Designing a minibinder against a ubiquitin Mut7-C domain-containing protein

The target is a ubiquitin Mut7-C domain-containing protein from Desulfovibrionaceae, and the sequence used here may be a single domain of it.

Target sequence: MSSVIHLRAFMDLADTFRKKNWSNPKEVEVQGEITGLELLALLGLPEEMVEVIFVNGKAFTPPLAVLTGGDRVALAPPGVPGPYRVLLGFKKMEG

The site spans strands, neighbouring loops and a helical stretch of the target. Facing it is a helical minibinder of 90 residues.

Starting binder sequence: SDYAGYSKAELRAVVRRSQRRAAALMKRMKRGSPAERRRIERELRRNFDRAAKILAANLSPSDEALRREARNARKFEQFMIDVYRFFYLQ

Co-folded model of the target and the binder:
């Protein structure tokens, strides 16, 4: 059972990863199940920098995202326009 | 070019149609083999490139707000493709 997620950062968050000298995607060790907010705290990322967390292709807000080792996880910043929010499933986010 | 002659309302319809086609292609990716998912990526790119060609043929430099929207659209199209690649082409 994996304890590591595969974390991808998009748009301005990719720049943030680069400035921190982090790989992108990055392997991140997680303990059991954690929320998206716990992930952001683990990474030291302010909550306002991340609007959406994708877990295995499904979009969530950070408080409602739940992830565990083995997951593919992606972070997206605020500012995605309405049409692309629909296409990416933001309008159907669980929560 | 052959893509000229669109009104602003028609350009908006082109964009909406492009987005509906993209949505249909993304629904198909969940069921696809690796080869089919690569083909869907190519179809997504062509779909967006076609819309971009139509916009480019019909927007003048004086249409500053619409040109900015078109540039933003390209950025978010690439973002959507990159999300698709990360979850479905790995």
């Amino acid at each position: 059972m994996s304890s590591v997620i595969h974390l991808r950062a998009f748009m301005d968050l990719a720049d943030t990863f680069r400035k921190k000298n982090w790989s992108n995607p990055k392997e991140v060790e997680v303990q059991g199940e954690i929320t998206g907010l716990e992930l952001l705290a683990l990474l030291g990322l302010p909550e306002e920098m991340v609007e959406v967390i994708f877990v295995n292709g499904k979009a969530f807000t950070p408080p409602l995202a739940v992830l565990t080792g083995g997951d593919r996880v992606a972070l997206a910043p605020p500012g995605v326009p309405g049409p692309y929010r629909v296409l990416l499933g933001f309008k159907k986010m669980e929560g | 070019s052959d893509y000229a002659g669109y009104s602003k309302a028609e350009l908006r319809a082109v964009v909406r149609r492009s987005q509906r086609r993209a949505a249909a292609l993304m629904k198909r990716m969940k069921r696809g083999s690796p080869a089919e998912r690569r083909r869907i990526e190519r179809e997504l790119r062509r779909n967006f490139d076609r819309a971009a060609k139509i916009l480019a043929a019909n927007l003048s430099p004086s249409d500053e707000a619409l040109r900015r929207e078109a540039r933003n659209a390209r950025k978010f199209e690439q973002f959507m493709i990159d999300v698709y690649r990360f979850f479905y082409l790995q």

At the outset, the binder's third helix makes most of the contact. Binder F76 and M80 lie toward the target helix bearing Y84, L87 and L88, binder F79 and V83 meet target F10, and binder F86 and F87 cover the target strands around R72 and A74.

All structures and binding effects described here come from computation rather than experiment. Each mutant is built on the current lead, initially the starting binder, and its substitutions carry forward only if it takes over that role.

1. With K75F, F79W and F87I, predicted binding comes out far weaker than for the current lead. Binder F75 settles against target M11, but W79 loses target A76. Where binder F87 touched target F54, N56, G57, R72 and A74, isoleucine reaches only G57. The binder shifts, and new contacts with target M93 and G95 apparently do not compensate.

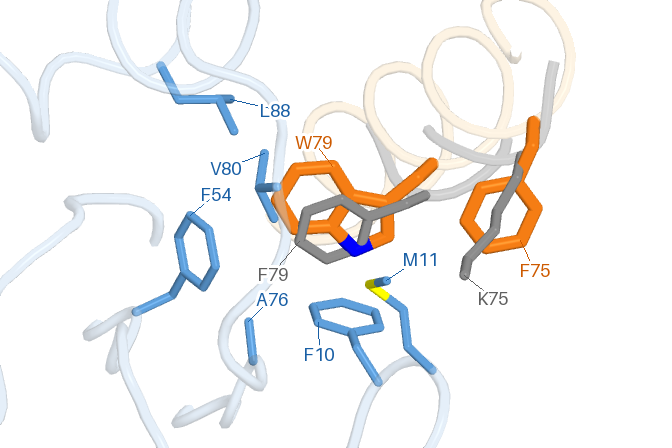
Binder F79W and K75F near target F10, M11 and A76, with old side chains in gray, new ones in orange and target residues in blue. Throughout, dashed lines are the polar contacts of just the one model drawn; the discussion ignores those that don't recur across predictions.

2. Binding to the target under F76I and Y88G is predicted to be impaired. Binder I76 keeps target P81 and Y84 but gives up M11 and V80, and the pose moves. Binder Y88 only grazed target G57, although glycine may loosen the helix. Either the lost ring at 76 or the added flexibility could be responsible.

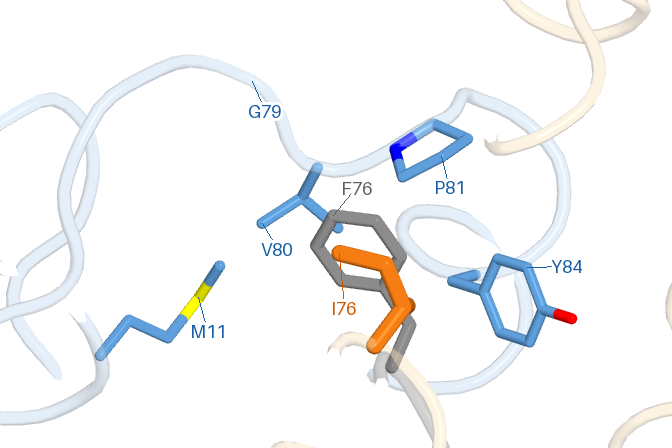
Binder F76I beside target M11, V80, P81 and Y84.

3. Following F86R, computed affinity for the target decreases sharply relative to the current lead. Binder F86 rested against target R8, P25, R72 and A74, with a backbone hydrogen bond to R72, and the mutant cannot be placed reliably. A ring can lie along arginine side chains, whereas another arginine probably brings charge repulsion.

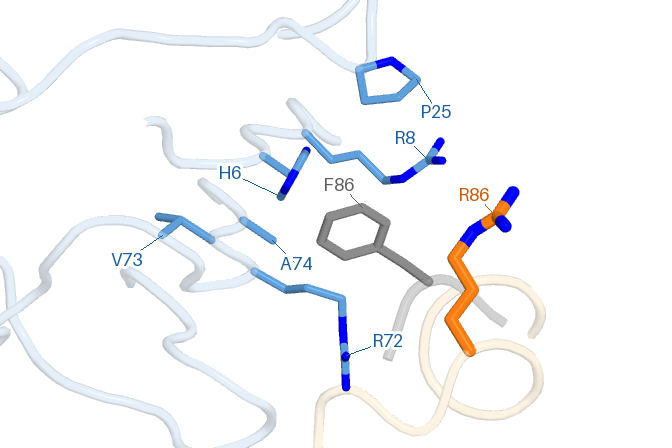
Binder F86R among target R8, P25, R72 and A74.

4. After F76R and F87R, the binder is expected to hold the target far more loosely than the current lead does. The original rings lay against target M11, V80, P81 and Y84 at one end of the site and around target F54 at the other. No dependable pose remains, plausibly because charges are costly to bury on these surfaces.

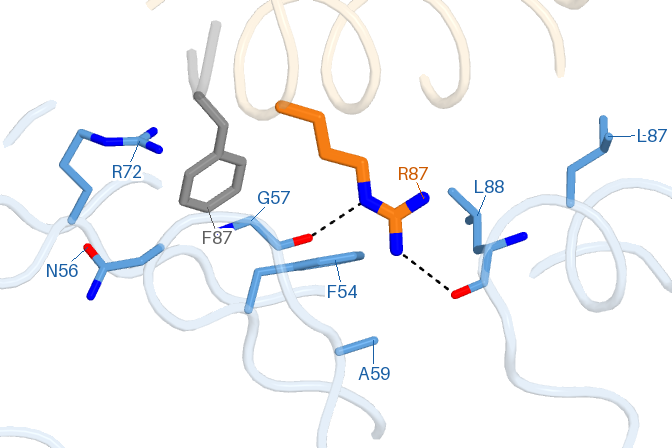
Binder F87R near target F54, N56, G57 and R72.

5. With F76H, F87V and Q90P, modelled binding comes out much weaker than for the current lead. Binder H76 loses target V80, and P90 only brushes target R72. Binder V87 touches target F10, F54 and G57 and makes a backbone hydrogen bond to R72, but leaves N56 and A74. The shifted pose also costs binder F86 some packing, so the damage may be shared.

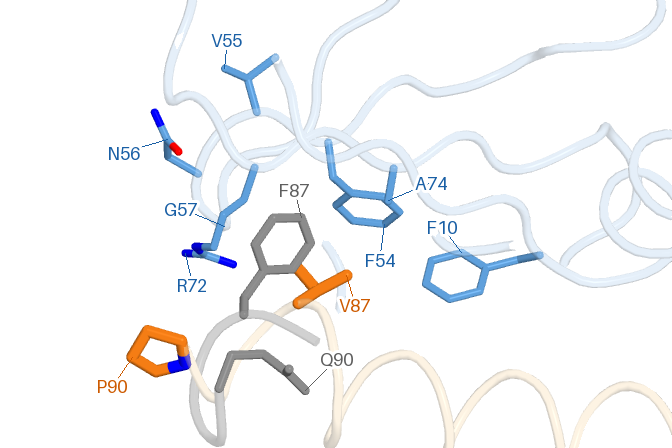
Binder F87V and Q90P with target F10, F54, G57 and R72.

6. Predicted binding under Q19V, F76H and F87N is severely impaired. Binder V19 leaves target P83, and H76 loses target M11 and V80. Binder N87 hydrogen-bonds to the backbone of target G57 but abandons the ring's other partners. As the pose moves, binder K75 forms a salt bridge with target D12, yet these polar gains seem a poor trade for nonpolar packing.

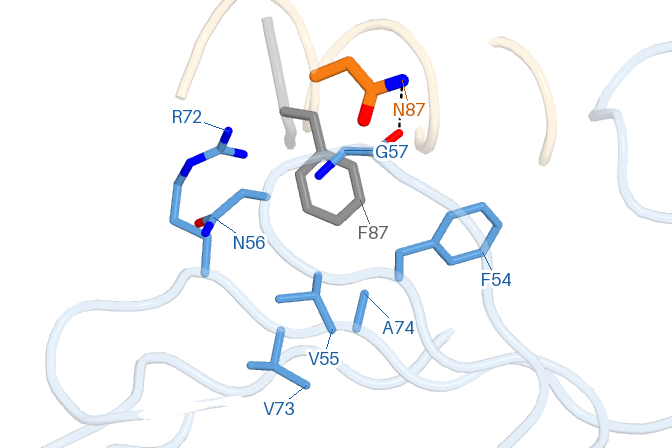
Binder F87N beside target F54, N56, G57 and R72.

7. Following Q19W and F79L, computed affinity falls far below that of the current lead. Binder W19 keeps target P83 and adds Y84. Binder L79 retains target F10 and M11 but no longer reaches A76, V80 or L88. Leucine may be too small to bridge this surface, though an effect of the tryptophan cannot be excluded.

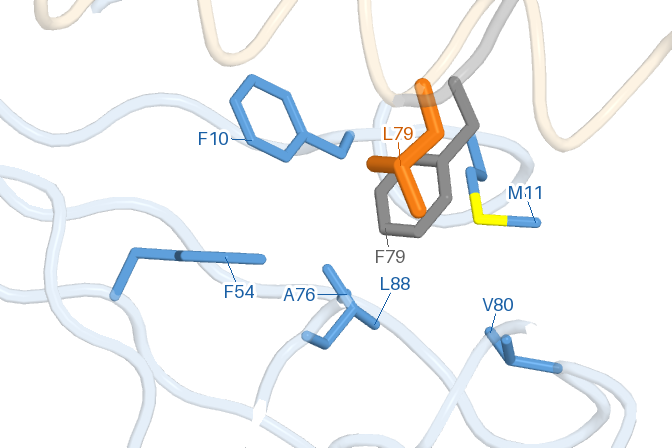
Binder F79L among target F10, M11, A76, V80 and L88.

8. After A73S, F79I and F87M, the binder is predicted to grip the target more loosely than the current lead does. Binder S73 stays peripheral, I79 reaches only target F10 and M11, and M87 loses target F54 and A74 in a displaced pose. Both rings give way to nonpolar side chains, which suggests that shape matters as well as hydrophobicity.

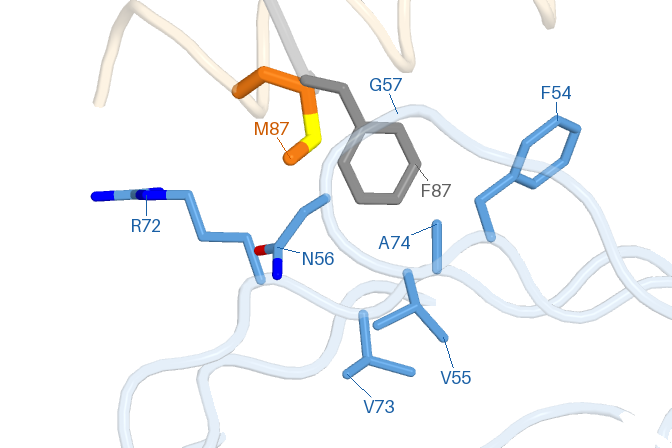
Binder F87M near target F54, G57, R72 and A74.

9. With F76Y and M80L, predicted binding comes out stronger than for the current lead. Binder Y76 keeps the ring's contacts with target M11, V80, P81 and Y84 and adds a hydrogen bond to the backbone of target G79. Binder L80, a good helix former, stays on target L87 but leaves L88. Either substitution could supply the gain, and both carry forward as this mutant becomes the current lead.

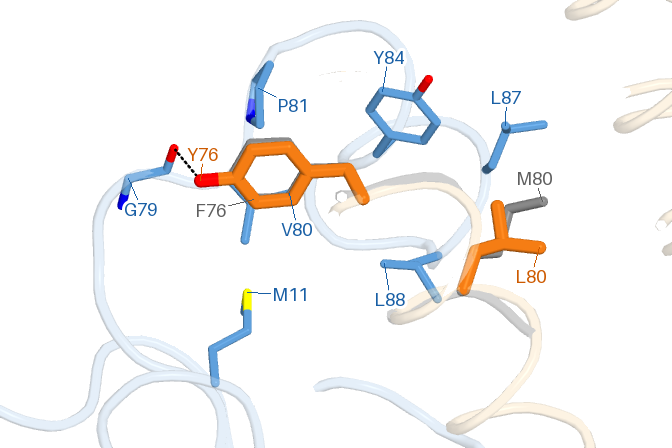
Binder F76Y and M80L with target M11, G79, Y84, L87 and L88.

10. Binding under M26F is impaired in the prediction. In the binder's first helix, M26 lay against target L87. Phenylalanine reaches target L88 as well, and so does binder L80. The contacts do not explain the loss, a reminder that more contact need not mean a better fit.

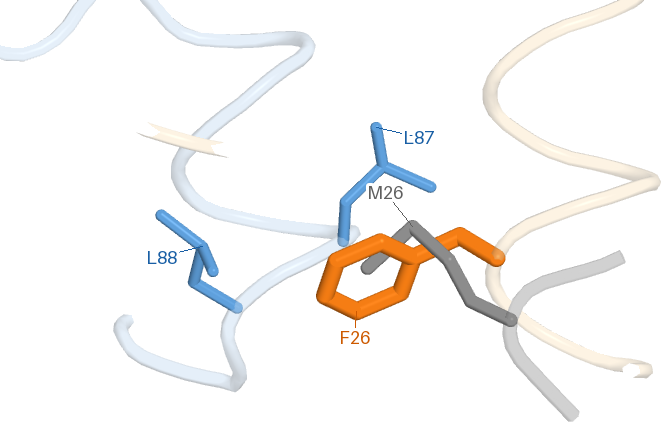
Binder M26F beside target L87 and L88.

11. Modelled affinity following E77D, F79L and F87N decreases from that of the current lead. Binder D77 trades packing against target Y84 for a hydrogen bond, and N87 bonds to the backbone of target G57. However, binder L79 misses target A76 and V80, and N87 leaves target F54, N56, R72 and A74. Again, hydrogen bonds appear not to repay the lost aromatic surface.

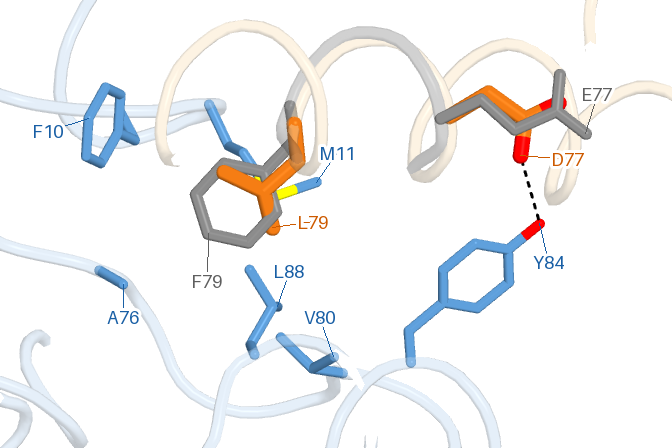
Binder F79L and E77D near target F10, M11, V80 and Y84.

12. After Y76F, F86N and F87V, the binder is expected to hold on far more loosely than the current lead, and its position becomes uncertain. Binder position 76 loses the hydroxyl that could bond to target G79, but phenylalanine there already supported a pose in the starting binder. Removing both rings from around target R72 and A74 is the likelier cause.

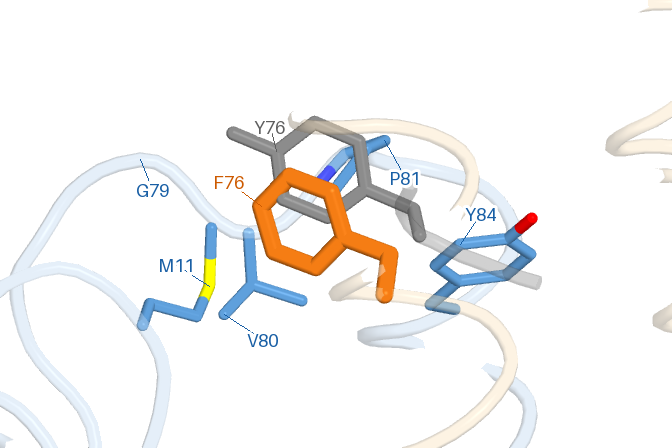
Binder Y76F beside target M11, G79, P81 and Y84.

13. With A23V, M26T and F87R, computed binding comes out far weaker than for the current lead. Binder V23 only skims target L87, as alanine did, and T26 withdraws from it. Binder R87 hydrogen-bonds to the backbones of target G57 and L88 but leaves F54, N56, R72 and A74. Its charge may be unwelcome near target R72, although that effect is not isolated.

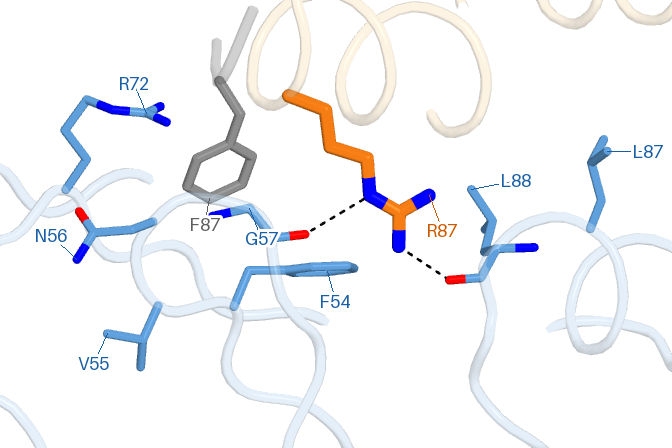
Binder F87R with target F54, G57, R72 and L88.

14. Predicted binding under L80K is greatly impaired. Binder L80 sat against target L87, and with lysine no trustworthy arrangement emerges. This face of the target helix is largely nonpolar, so the likely problem is an amino group pulled from water without a partner for its charge.

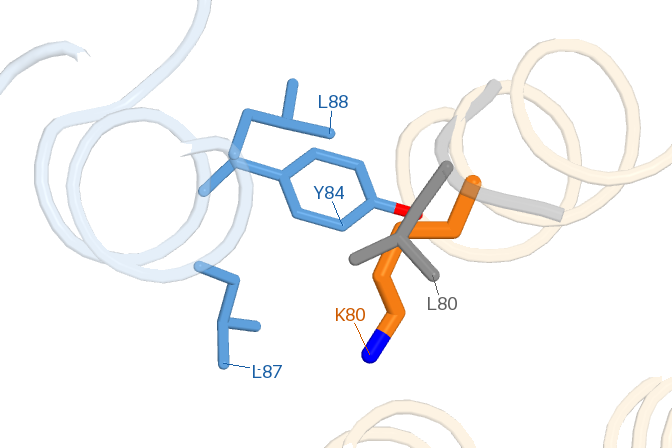
Binder L80K facing target Y84, L87 and L88.

15. Following E69A, computed affinity increases over that of the current lead. Binder E69 had no lasting target contact, and alanine only grazes target Y84. Elsewhere, binder L11 meets target M93, binder V15 meets target V86, and binder Q19 leaves target P83 to bond with the backbone of target L87. The hydrogen bond from binder Y76 to target G79 disappears, so it seems dispensable. Removing the glutamate may help indirectly, by letting the first helix settle, and this mutant becomes the current lead.

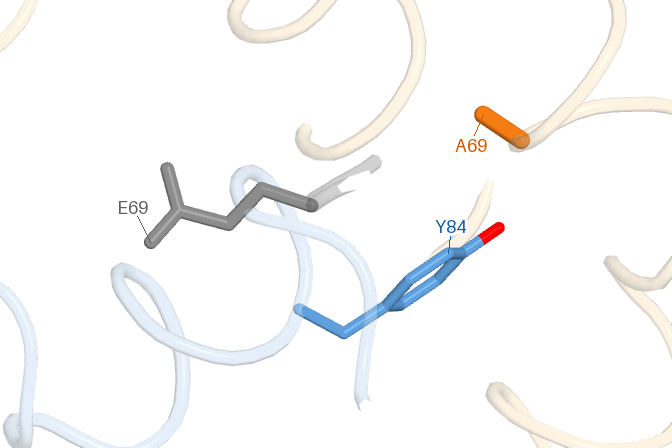
Binder E69A near target Y84, with the old binder laid onto the new pose.

16. After D63P, V83W and R85K, the binder is predicted to hold the target more tightly than the current lead does. Binder W83 keeps valine's contacts with target F10, F54 and L88 and extends to G57. Binder D82 exchanges packing against target F10 for a salt bridge with target R8, while binder F79 loses target A76. Binder positions 63 and 85 make no steady contact before or after, so fuller packing by tryptophan is a plausible but unproven explanation. All three substitutions enter the current lead.

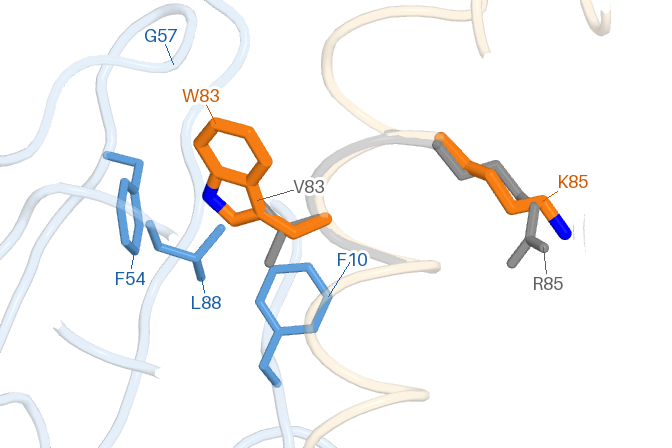
Binder V83W and R85K with target F10, F54, G57 and L88.

17. With L55H, D82S and F87I, modelled binding comes out much weaker than for the current lead. In the binder's second helix, H55 keeps target P83 and V86 but loses L87. Binder S82 cannot form the salt bridge with target R8, and I87 again reaches only target G57. Any of these losses could contribute.

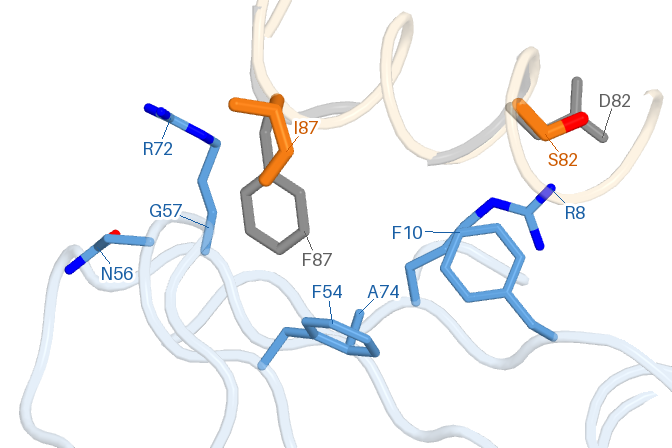
Binder F87I and D82S near target R8, F54, G57 and R72.

18. Binding under L80F is predicted to be heavily impaired. Binder F80 touches target Y84, L87 and L88, just as leucine does in the current lead, while binder V15 loses target V86. That modest change hardly accounts for the size of the effect, though the rigid ring may crowd a space that suits leucine.

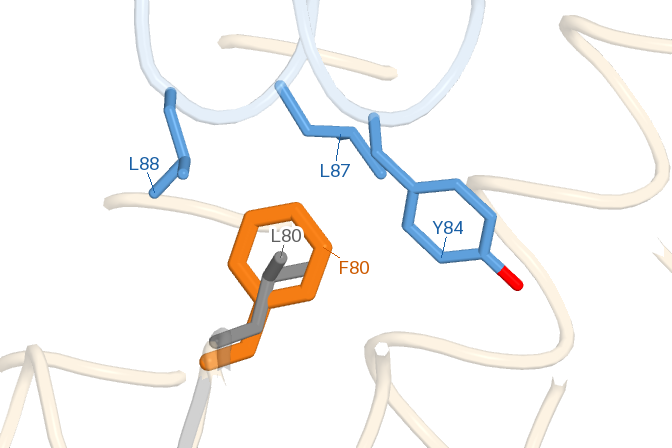
Binder L80F against target Y84, L87 and L88.

19. Following A52T, L80P and F86M, expected affinity drops steeply from that of the current lead, and no reliable pose is found. Binder A52 and L80 both lay against the target helix, while F86 covered target H6, R8, P25 and R72 through A74. Proline probably distorts the binder's third helix, methionine lacks the flat ring, and threonine adds bulk near target Y84, but their effects cannot be separated.

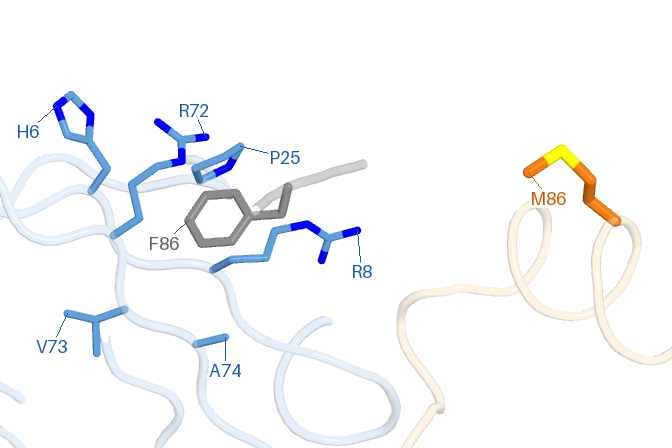
Binder F86M near target H6, R8, P25 and R72, with the mutant laid onto the earlier design's pose.

The best design overall is mutant 16, which carries D63P, E69A, F76Y, M80L, V83W and R85K. It is predicted to bind far better than the starting binder, and its interface is modelled with confidence.

Final binder sequence: SDYAGYSKAELRAVVRRSQRRAAALMKRMKRGSPAERRRIERELRRNFDRAAKILAANLSPSPEALRRAARNARKYEQFLIDWYKFFYLQ

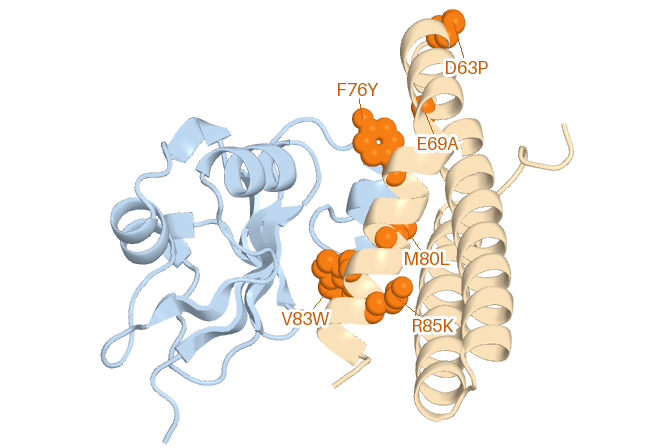
The whole final complex, with the target in pale blue, the binder in pale orange and side chains that differ from the start as orange spheres.

For this target, the predictions favor a helix presenting a broad, mostly aromatic face. Binder position 76 suits tyrosine or phenylalanine against target M11, V80, P81 and Y84. Phenylalanine is favored at binder 79, spanning target F10 and L88, at binder 86, beside target R8 and R72, and at binder 87, over target F54 and A74. The case for F86 includes a lone substitution, whereas F79 and F87 are only ever changed alongside other residues. Between these rings, the favored design places leucine at binder 80 against the target helix and tryptophan at binder 83 against target F10 and F54.

Around that core, the predictions favor alanine over glutamate at binder 69. The best design also pairs binder D82 with target R8 and rests binder L11, V15 and L55 on the target's helix and the loop after it. The changes to avoid are positive charges within the nonpolar face, smaller or polar replacements for its rings even when they add hydrogen bonds, phenylalanine at binder 26 or 80, and probably proline in the middle of the contact helix.